The starting design is a 126-residue nanobody that rests all three of its binding loops against a largely helical patch of an aminotransferase from Roseateles. The target sequence may represent only one domain of that protein.

The target: MNSVSTPTAAAAIIDVRQIPPSQRHGLIFQHFESLPIGAWFDLHSDHEPLPLKQQFQALWPGQFDWEVLEGGPQQWRLRIGRRPAGKSCCGCCGGAAN

The starting nanobody: EVQLLESGGGEVQPGGSLRLSCAASGFSVINAIMSWYRQAPGKQREWVSTILTETNIRYAESVKGRFTISRDNAKNTLYLQMSSLRAEDTAVYYCAAKPFSWDEPLEYPEDDMDYWGQGTLVTVKP

In silico complex, binder last:
């Protein structure tokens, strides 16, 4: 079985309202890169962080899930999951597919 | 506020190795796109390597397989491990940074870095 140690990733909540903007990326990206495949963490915010989603798309295309659990107006809760890389024939498709 | 200070340059024989360091202050190296550039005498500055995240690292073709970029969050330092050095690697090497923006998507034109170090000279002797 894959959970031989106490899992902290599945319970992790990163509340960006408690983190200065200059430190958010380091914490979020480092946490994401340390997740096991198939694991996730939750992100709490006072708005939908669309620039962050675009950064995930640029850095990990097709390798993350982005689910809005609660969509404002005062509180946003997002679930960000890690997916395996390179599952299908992306290289075979010539990169121009939808 | 933001400062980048390179060190580790020097003279080396062909085939030798050097490790360059870039100590950062005013931001965390894991909150930024970090790059190495170099400029040989009389030439334009050229891109060497970039680390965006620990799993997103890029190299110029001329250094691929010989140079390794890395960083250490605890020391807030970017590194360039150079091996199999050649005369054409002689240059001043610059550390550069573009911190991620919470309010902007990821857009990074190749030479649009926000901060630059003073450079460290690497000389590969004949």
């Amino acid at each position: 079985m894959n959970s031989v140690s106490t899992p902290t990733a599945a319970a992790a909540i990163i509340d960006v309202r408690q983190i200065p903007p200059s430190q958010r990326h380091g914490l979020i990206f480092q946490h994401f890169e340390s997740l096991p495949i198939g694991a996730w963490f939750d992100l709490h915010s006072d708005h939908e962080p669309l620039p962050l989603k675009q950064q995930f798309q640029a850095l990990w295309p097709g390798q993350f899930d982005w689910e809005v659990l609660e969509g404002g107006p005062q509180q946003w809760r997002l679930r960000i999951g890690r997916r395996p890389a390179g599952k299908s024939c992306c290289g075979c498709c010539g990169g121009a597919a939808n | 506020e933001v400062q980048l200070l390179e060190s580790g340059g020097g003279e080396v024989q062909p085939g030798g190795s050097l490790r360059l360091s870039c100590a950062a202050s005013g931001f965390s190296v894991i909150n930024a796109i970090m790059s190495w550039y170099r400029q040989a005498p009389g030439k334009q500055r050229e891109w060497v390597s970039t680390i965006l995240t620990e799993t997103n690292i890029r190299y110029a073709e001329s250094v691929k397989g010989r140079f390794t970029i890395s960083r250490d969050n605890a020391k807030n330092t970017l590194y360039l491990q150079m091996s199999s050095l050649r005369a054409e690697d002689t240059a001043v090497y610059y550390c550069a940074a573009k911190p991620f923006s919470w309010d902007e998507p990821l857009e990074y034109p190749e030479d649009d870095m926000d901060y630059w170090g003073q450079g460290t000279l690497v000389t590969v002797k004949p």

Structures and outcomes here are computed rather than measured, with each substitution judged by how a model rates the resulting interface. Residues are numbered sequentially along each chain, not by an antibody scheme.

In CDR1, the nanobody's Ile30 and Asn31 sit where a target loop turns into a helix, around Ser22 to Gly26. CDR2, from Leu52 to Asn56, hydrogen-bonds to the target's Glu33 and lies against its Leu59 and Trp60. In CDR3, Phe100 meets the target's His25 and Phe29, Trp102 nestles among mostly hydrophobic side chains, and the stretch ending at Leu106 follows the target helix that carries Gln54 and Gln55. Each round modifies the best design so far, and its substitutions are carried forward only if they improve on it.

What does I30L do in CDR1? The predicted effect is neutral. The binder's Ile30 rests against the target's Gly26, whereas leucine only grazes His25, Gly26 and Gln30. The two side chains are equal in size and differ in branching, and the looser fit seems to cost little here. With nothing gained, isoleucine stays.

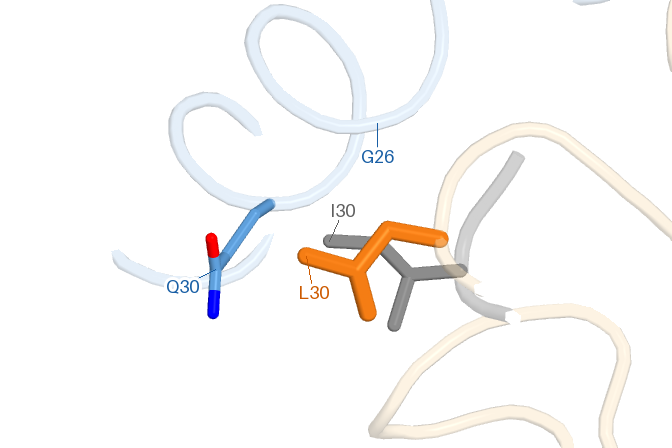
I30L beside the target's Gly26 and Gln30, with the old side chain in gray, the new one in orange and target residues in blue. In every panel, a dashed line is a polar contact in that particular model; some don't hold up in repeat predictions, and the text doesn't count them.

How does N56M fare in CDR2? Its predicted effect is negative. The binder's Asn56 hydrogen-bonds to the backbone of the target's Leu59, and methionine has no amide with which to do the same. That loss is a plausible cause, although the variant cannot be placed reliably on the target, so its own contacts are unknown.

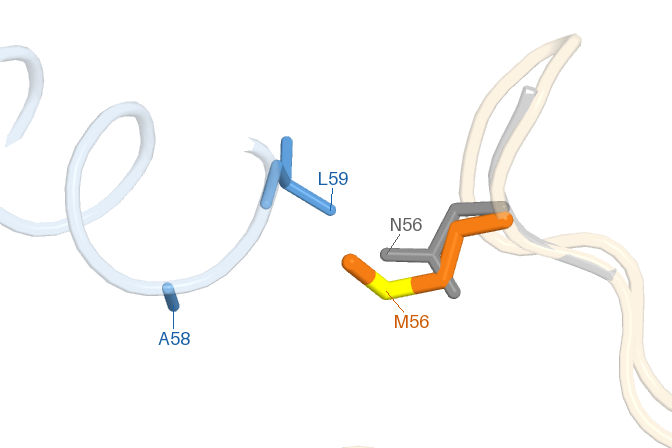
N56M laid onto the earlier design's pose, near the target's Ala58 and Leu59.

What happens with E54R/T55Y? Together they have a negative predicted effect. Both original residues hydrogen-bond to the target's Glu33 through their backbones, and the small Thr55 side chain also bonds to Glu33 and Trp60. The variant's position is uncertain. A bulky tyrosine may not fit this close network, but the arginine could also be responsible.

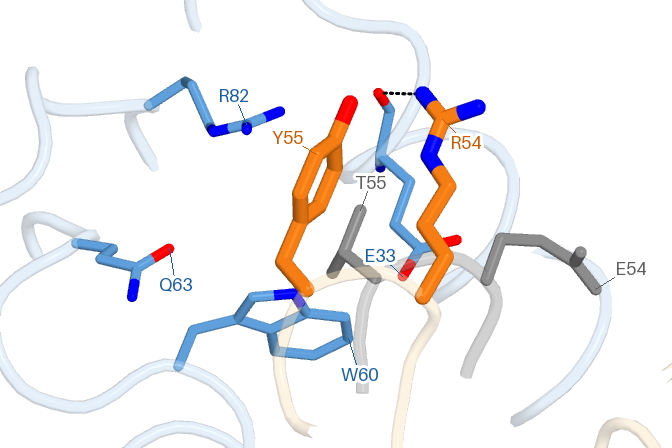
E54R/T55Y with the target's Glu33, Trp60, Gln63 and Arg82.

What about a proline in each of two loops, N31P/L52P? The effect is predicted to be negative, and no dependable arrangement of the complex emerges. The binder's Asn31 had hydrogen-bonded to the target backbone at Ser22, His25 and Gly26, while Leu52 leaned on the target's Leu59. Proline cannot reproduce those bonds and restricts backbone shape, so either substitution might disturb its loop.

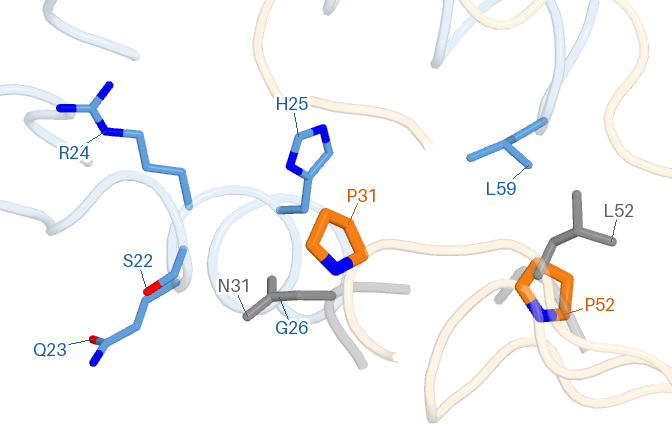
N31P/L52P with the target's Ser22 to Gly26 stretch and Leu59.

Does E104Y/L106S make a difference in CDR3? The prediction is essentially unchanged. The binder gives up the backbone hydrogen bond from Glu104 to the target's Gln55, along with the packing of Leu106 against Gln55, Ala58 and Leu59. The new tyrosine merely brushes the target's Pro51, and the serine its Gln54. However, the binder's Tyr108 now settles against Gln55, which may compensate. The pair is not carried forward.

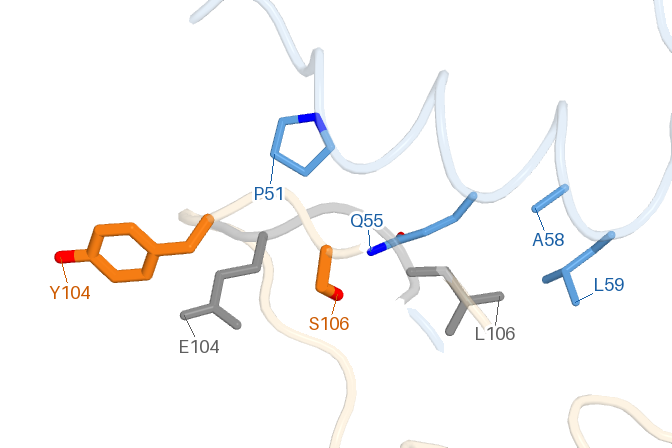
E104Y/L106S near the target's Pro51, Gln55, Ala58 and Leu59.

How does the design respond to F100N? The predicted effect is negative. The binder's Phe100 lies against two target rings, His25 and Phe29, a natural setting for an aromatic side chain. Asparagine is smaller and polar, and probably cannot cover that surface, though the modelled complex is too uncertain to show where it ends up.

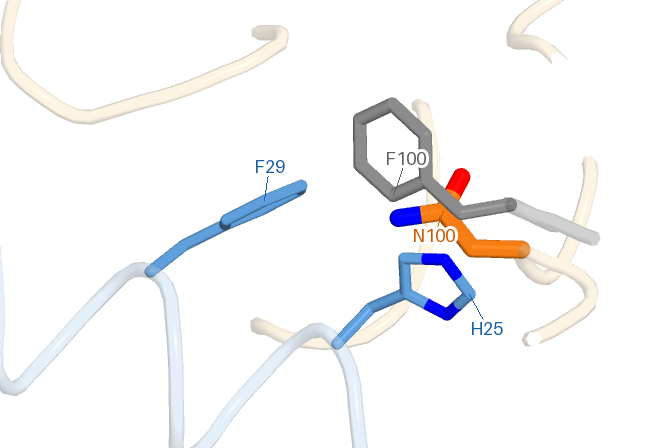
F100N next to the target's His25 and Phe29.

And P105Q, further along the same loop? This comes out negative in the prediction, with no trustworthy placement of the nanobody. The binder's Pro105 had rested on the target's Gln54. Since proline also stiffens a backbone, a flexible glutamine may cost both that contact and some of the shape of CDR3.

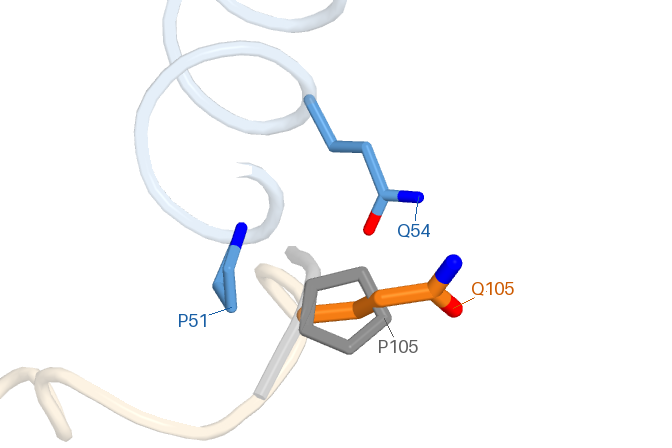
P105Q with the target's Pro51 and Gln54.

What comes of combining E54L/L106P? The predicted effect is negative, and the variant's contacts cannot be read with confidence. Beforehand, the binder's Glu54 bonded to the target's Glu33 through its backbone, which leucine could do in principle, and Leu106 lay along the target's Gln55, Ala58 and Leu59. Serine was tolerated at 106 in an earlier pair, so proline's backbone constraint is a likelier problem than lost packing alone. A cost from replacing Glu54 remains possible too.

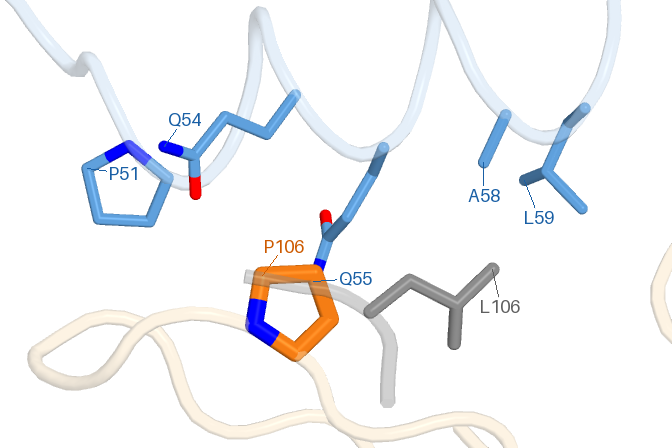
L106P with the target's Pro51, Gln54, Gln55, Ala58 and Leu59.

Where does N31S/D103L lead? It leads to a negative predicted effect and an unresolved binding position. Serine may be too short to reach the target backbone as the binder's Asn31 does. The binder's Asp103 only skims the target's Pro51, but leucine there exchanges a charge for a greasy side chain, and this round cannot separate the two changes.

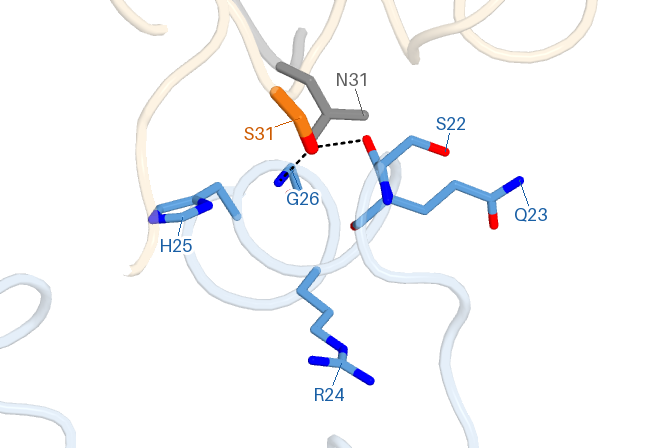
N31S beside the target's Ser22, Gln23, Arg24, His25 and Gly26.

What does N31Q do by itself? Here too the predicted effect is negative. Glutamine keeps the amide that the binder's Asn31 presents to the backbone of the target's Ser22, His25 and Gly26, but holds it one carbon further out. There is no reliable structure to inspect, yet the result suggests that reach matters at this position as well as polarity.

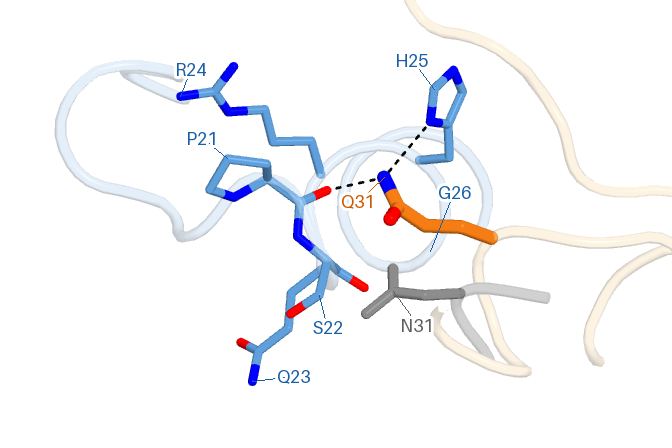
N31Q along the target segment from Pro21 to Gly26.

How much does W102Q change things? The predicted effect is about neutral. The binder's Trp102 fits among the target's Val16, Arg24, His25, Ile28, Pro49 and Leu52, while glutamine makes only glancing contact with Pro21, Arg24, His25 and Pro51. Elsewhere, the binder's Ile30 shifts from the target's Gly26 to Leu27, and its Thr55 and Asn56 lose their hydrogen bonds to Trp60 and the Leu59 backbone. The contacts do not explain why so much can go at no apparent cost. The starting nanobody remains the best design so far.

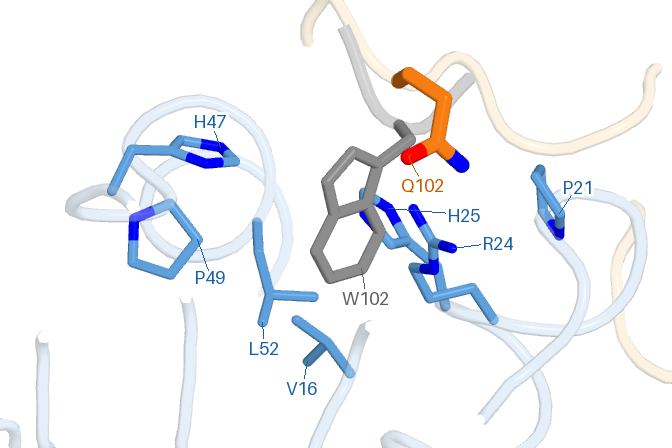
W102Q among the target's Val16, Pro21, Arg24, His25, His47, Pro49 and Leu52.

What is the result of T53I/P105T? The pair's predicted effect is negative, and the nanobody finds no convincing position. The binder's Thr53 had hydrogen-bonded to the target's Glu33 while touching Leu59 and Trp60. Isoleucine is similarly branched but lacks the hydroxyl for that bond. Replacing the binder's Pro105 was already unfavorable with glutamine, so either change could account for the result.

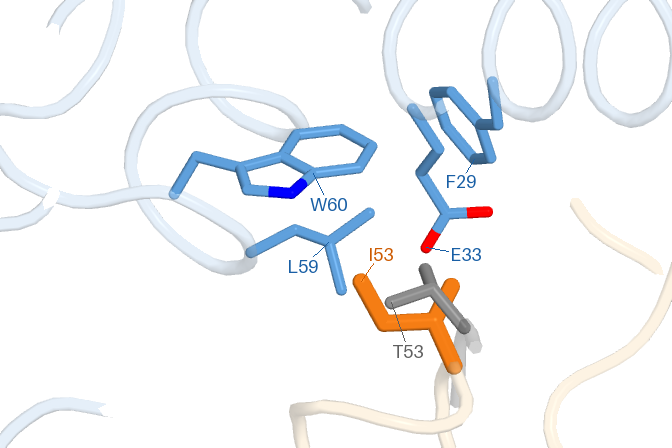
T53I with the target's Phe29, Glu33, Leu59 and Trp60.

How does L52I/D103E compare? The predicted effect is strongly positive, and this becomes the best design so far. The direct contacts hardly change: the binder's Ile52 sits against the target's Leu59 as leucine did, and Glu103, like aspartate, just grazes Pro51. Around them, the binder's Ile30 gains contact with the target's Gln30, and Asn56 takes over from Thr53 in packing against Leu59.

Isoleucine branches closer to the backbone than leucine and may seat CDR2 a little differently, while glutamate carries the same charge on a longer arm. These small shifts do not fully explain so large a gain, and neither substitution can be credited alone. Both are carried forward.

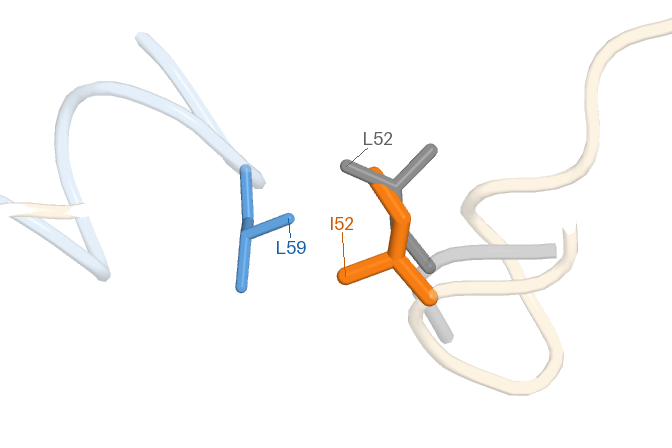
L52I beside the target's Leu59.

What if the same two positions change again, as I52Q/E103R? The predicted effect is strongly negative, leaving no well-defined complex. Glutamine puts a polar group where the binder's Ile52 met the target's hydrophobic Leu59, and arginine reverses the charge at binder position 103, near the target's Pro51. Either might be harmful, and Ile52 and Glu103 stay.

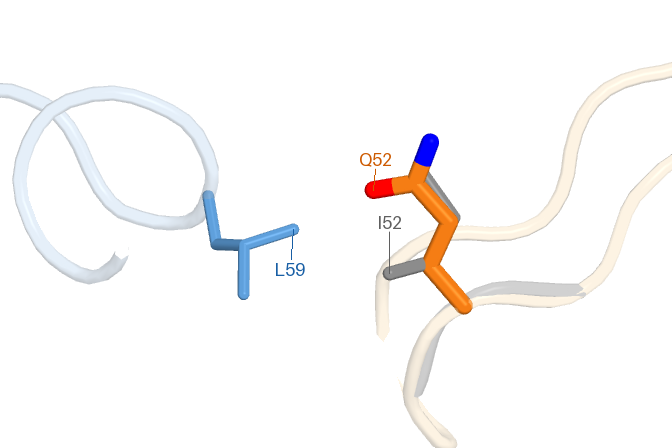
I52Q laid onto the earlier design's pose, next to the target's Leu59.

What does N31D bring to CDR1? It has a positive predicted effect and joins the best design so far. Just before this round, the binder's Asn31 touches the target's Gln23 and hydrogen-bonds to the backbone of Ser22 and Gly26. Aspartate keeps the Gln23 contact and the Gly26 bond, but drops the bond to Ser22.

Chemistry suggests why this might still be an improvement. The first turn of a helix exposes backbone NH groups, which suit a negatively charged acceptor, and the target's Gly26 lies in such a turn. Aspartate supplies that charge at the same length as asparagine, which the glutamine, serine and proline tried earlier do not.

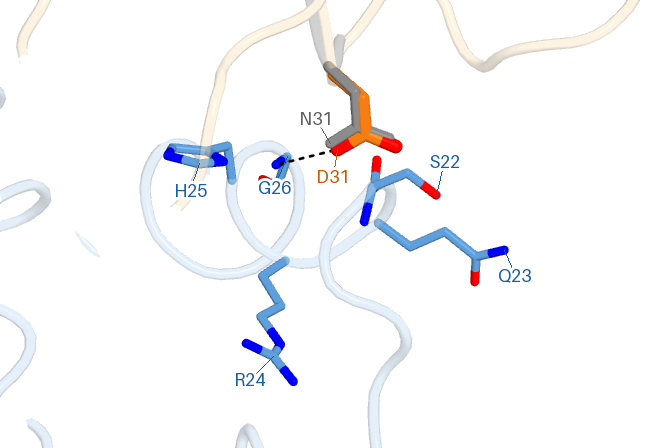
N31D with the target's Ser22, Gln23, Arg24, His25 and Gly26.

How does E54I/S101K play out? A large negative effect is predicted, so the pair is left behind. The binder's Ile54 keeps the backbone bond to the target's Glu33 and adds packing against it. Lys101 loses the backbone bond that serine made to the target's Gln55, and only brushes that residue and His25.

Elsewhere, the binder's Thr53 gains packing against Glu33 and its Glu103 bonds to the target's His47, while Ile30 and Pro105 lose touch with the target's Gln30 and Gln54, respectively. A shifted CDR3 may outweigh the new contacts. However, every pair that replaces the binder's Glu54 has fared worse, so the lysine cannot be singled out.

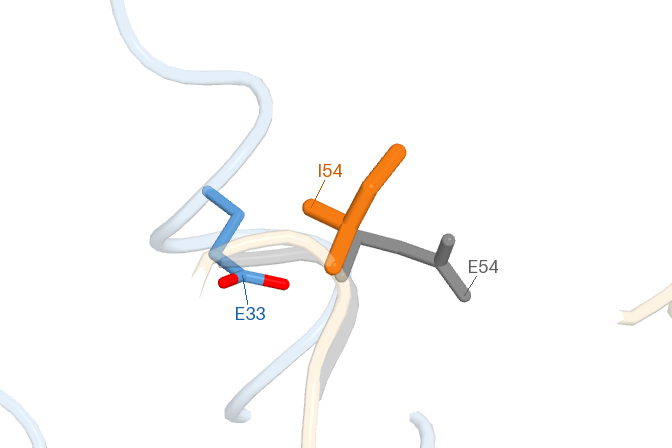
E54I next to the target's Glu33.

What follows from F100P/L106V? The predicted effect is strongly negative, and the model cannot settle on how the proteins meet. Proline removes the binder ring that lay against the target's His25 and Phe29, while valine shortens the side chain facing Gln55, Ala58 and Leu59. The earlier F100N result makes the loss of Phe100 a reasonable suspect, though valine may contribute. Neither is kept.

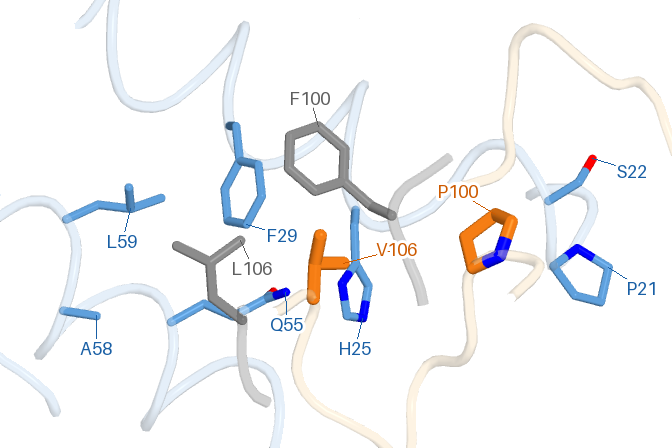
F100P/L106V with target residues including His25, Phe29, Gln55, Ala58 and Leu59.

And what of T55S/W102Y? In the prediction, the effect is large and negative, and neither substitution is adopted. The binder's Ser55 preserves threonine's hydrogen bonds to the target's Glu33 and Trp60. Tyr102 still meets the target's His25, Pro49 and Leu52 and adds His47, but loses tryptophan's contacts with Val16, Arg24 and Ile28. Lost packing is an incomplete explanation, since glutamine at 102 gave up more without penalty in the starting design. Tyrosine itself may fit poorly, or the methyl group of Thr55 may matter.

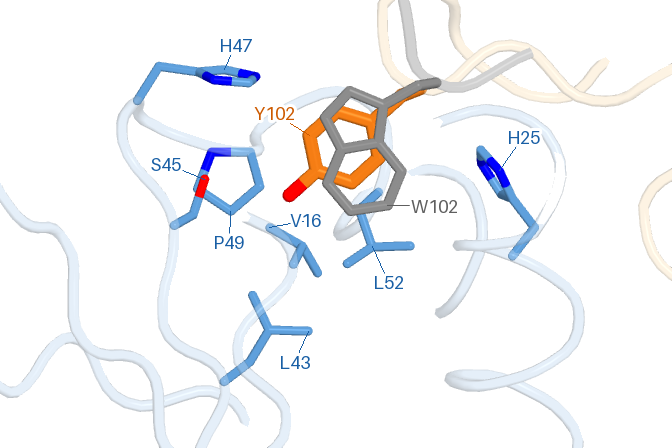
W102Y among the target's Val16, His25, Leu43, Ser45, His47, Pro49 and Leu52.

The best design overall is N31D/L52I/D103E, which ranks far above the start and has a confidently modelled interface. That interface also includes a hydrogen bond from the nanobody's framework residue Asn73 to the target's Gln30.

Its sequence is: EVQLLESGGGEVQPGGSLRLSCAASGFSVIDAIMSWYRQAPGKQREWVSTIITETNIRYAESVKGRFTISRDNAKNTLYLQMSSLRAEDTAVYYCAAKPFSWEEPLEYPEDDMDYWGQGTLVTVKP

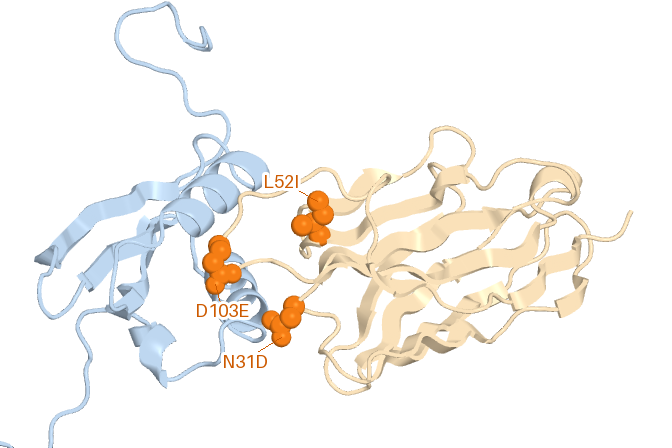
The whole final complex, with the target in pale blue, the binder in pale orange and the side chains of N31D/L52I/D103E as orange spheres.

Against this target, the predictions favor a binder with a short hydrogen-bond acceptor at position 31, preferably aspartate, facing the start of the target helix at Gly26. In CDR2 they favor a hydrophobic residue at 52 against the target's Leu59, with isoleucine there and glutamate at 103 as the best pairing tried. They also favor keeping the binder's Thr53, Glu54 and Thr55 around the target's Glu33, although that evidence comes from paired changes. Single substitutions support asparagine at 56 for the target's Leu59 backbone, an aromatic ring at 100 for its His25 and Phe29, and proline at 105 beside its Gln54.

Binder position 30 accepts leucine, and 104 and 106 accept tyrosine and serine together. Tryptophan at 102 makes broad contact, though glutamine ranks about as well in the starting design. The predictions argue against lengthening residue 31 or replacing Asn56, Phe100 or Pro105. With less certainty about the individual cause, they also disfavor new prolines in the loops, a polar residue at 52, loss of the negative charge at 103, lysine at 101, and the seemingly conservative pairing of serine at 55 with tyrosine at 102.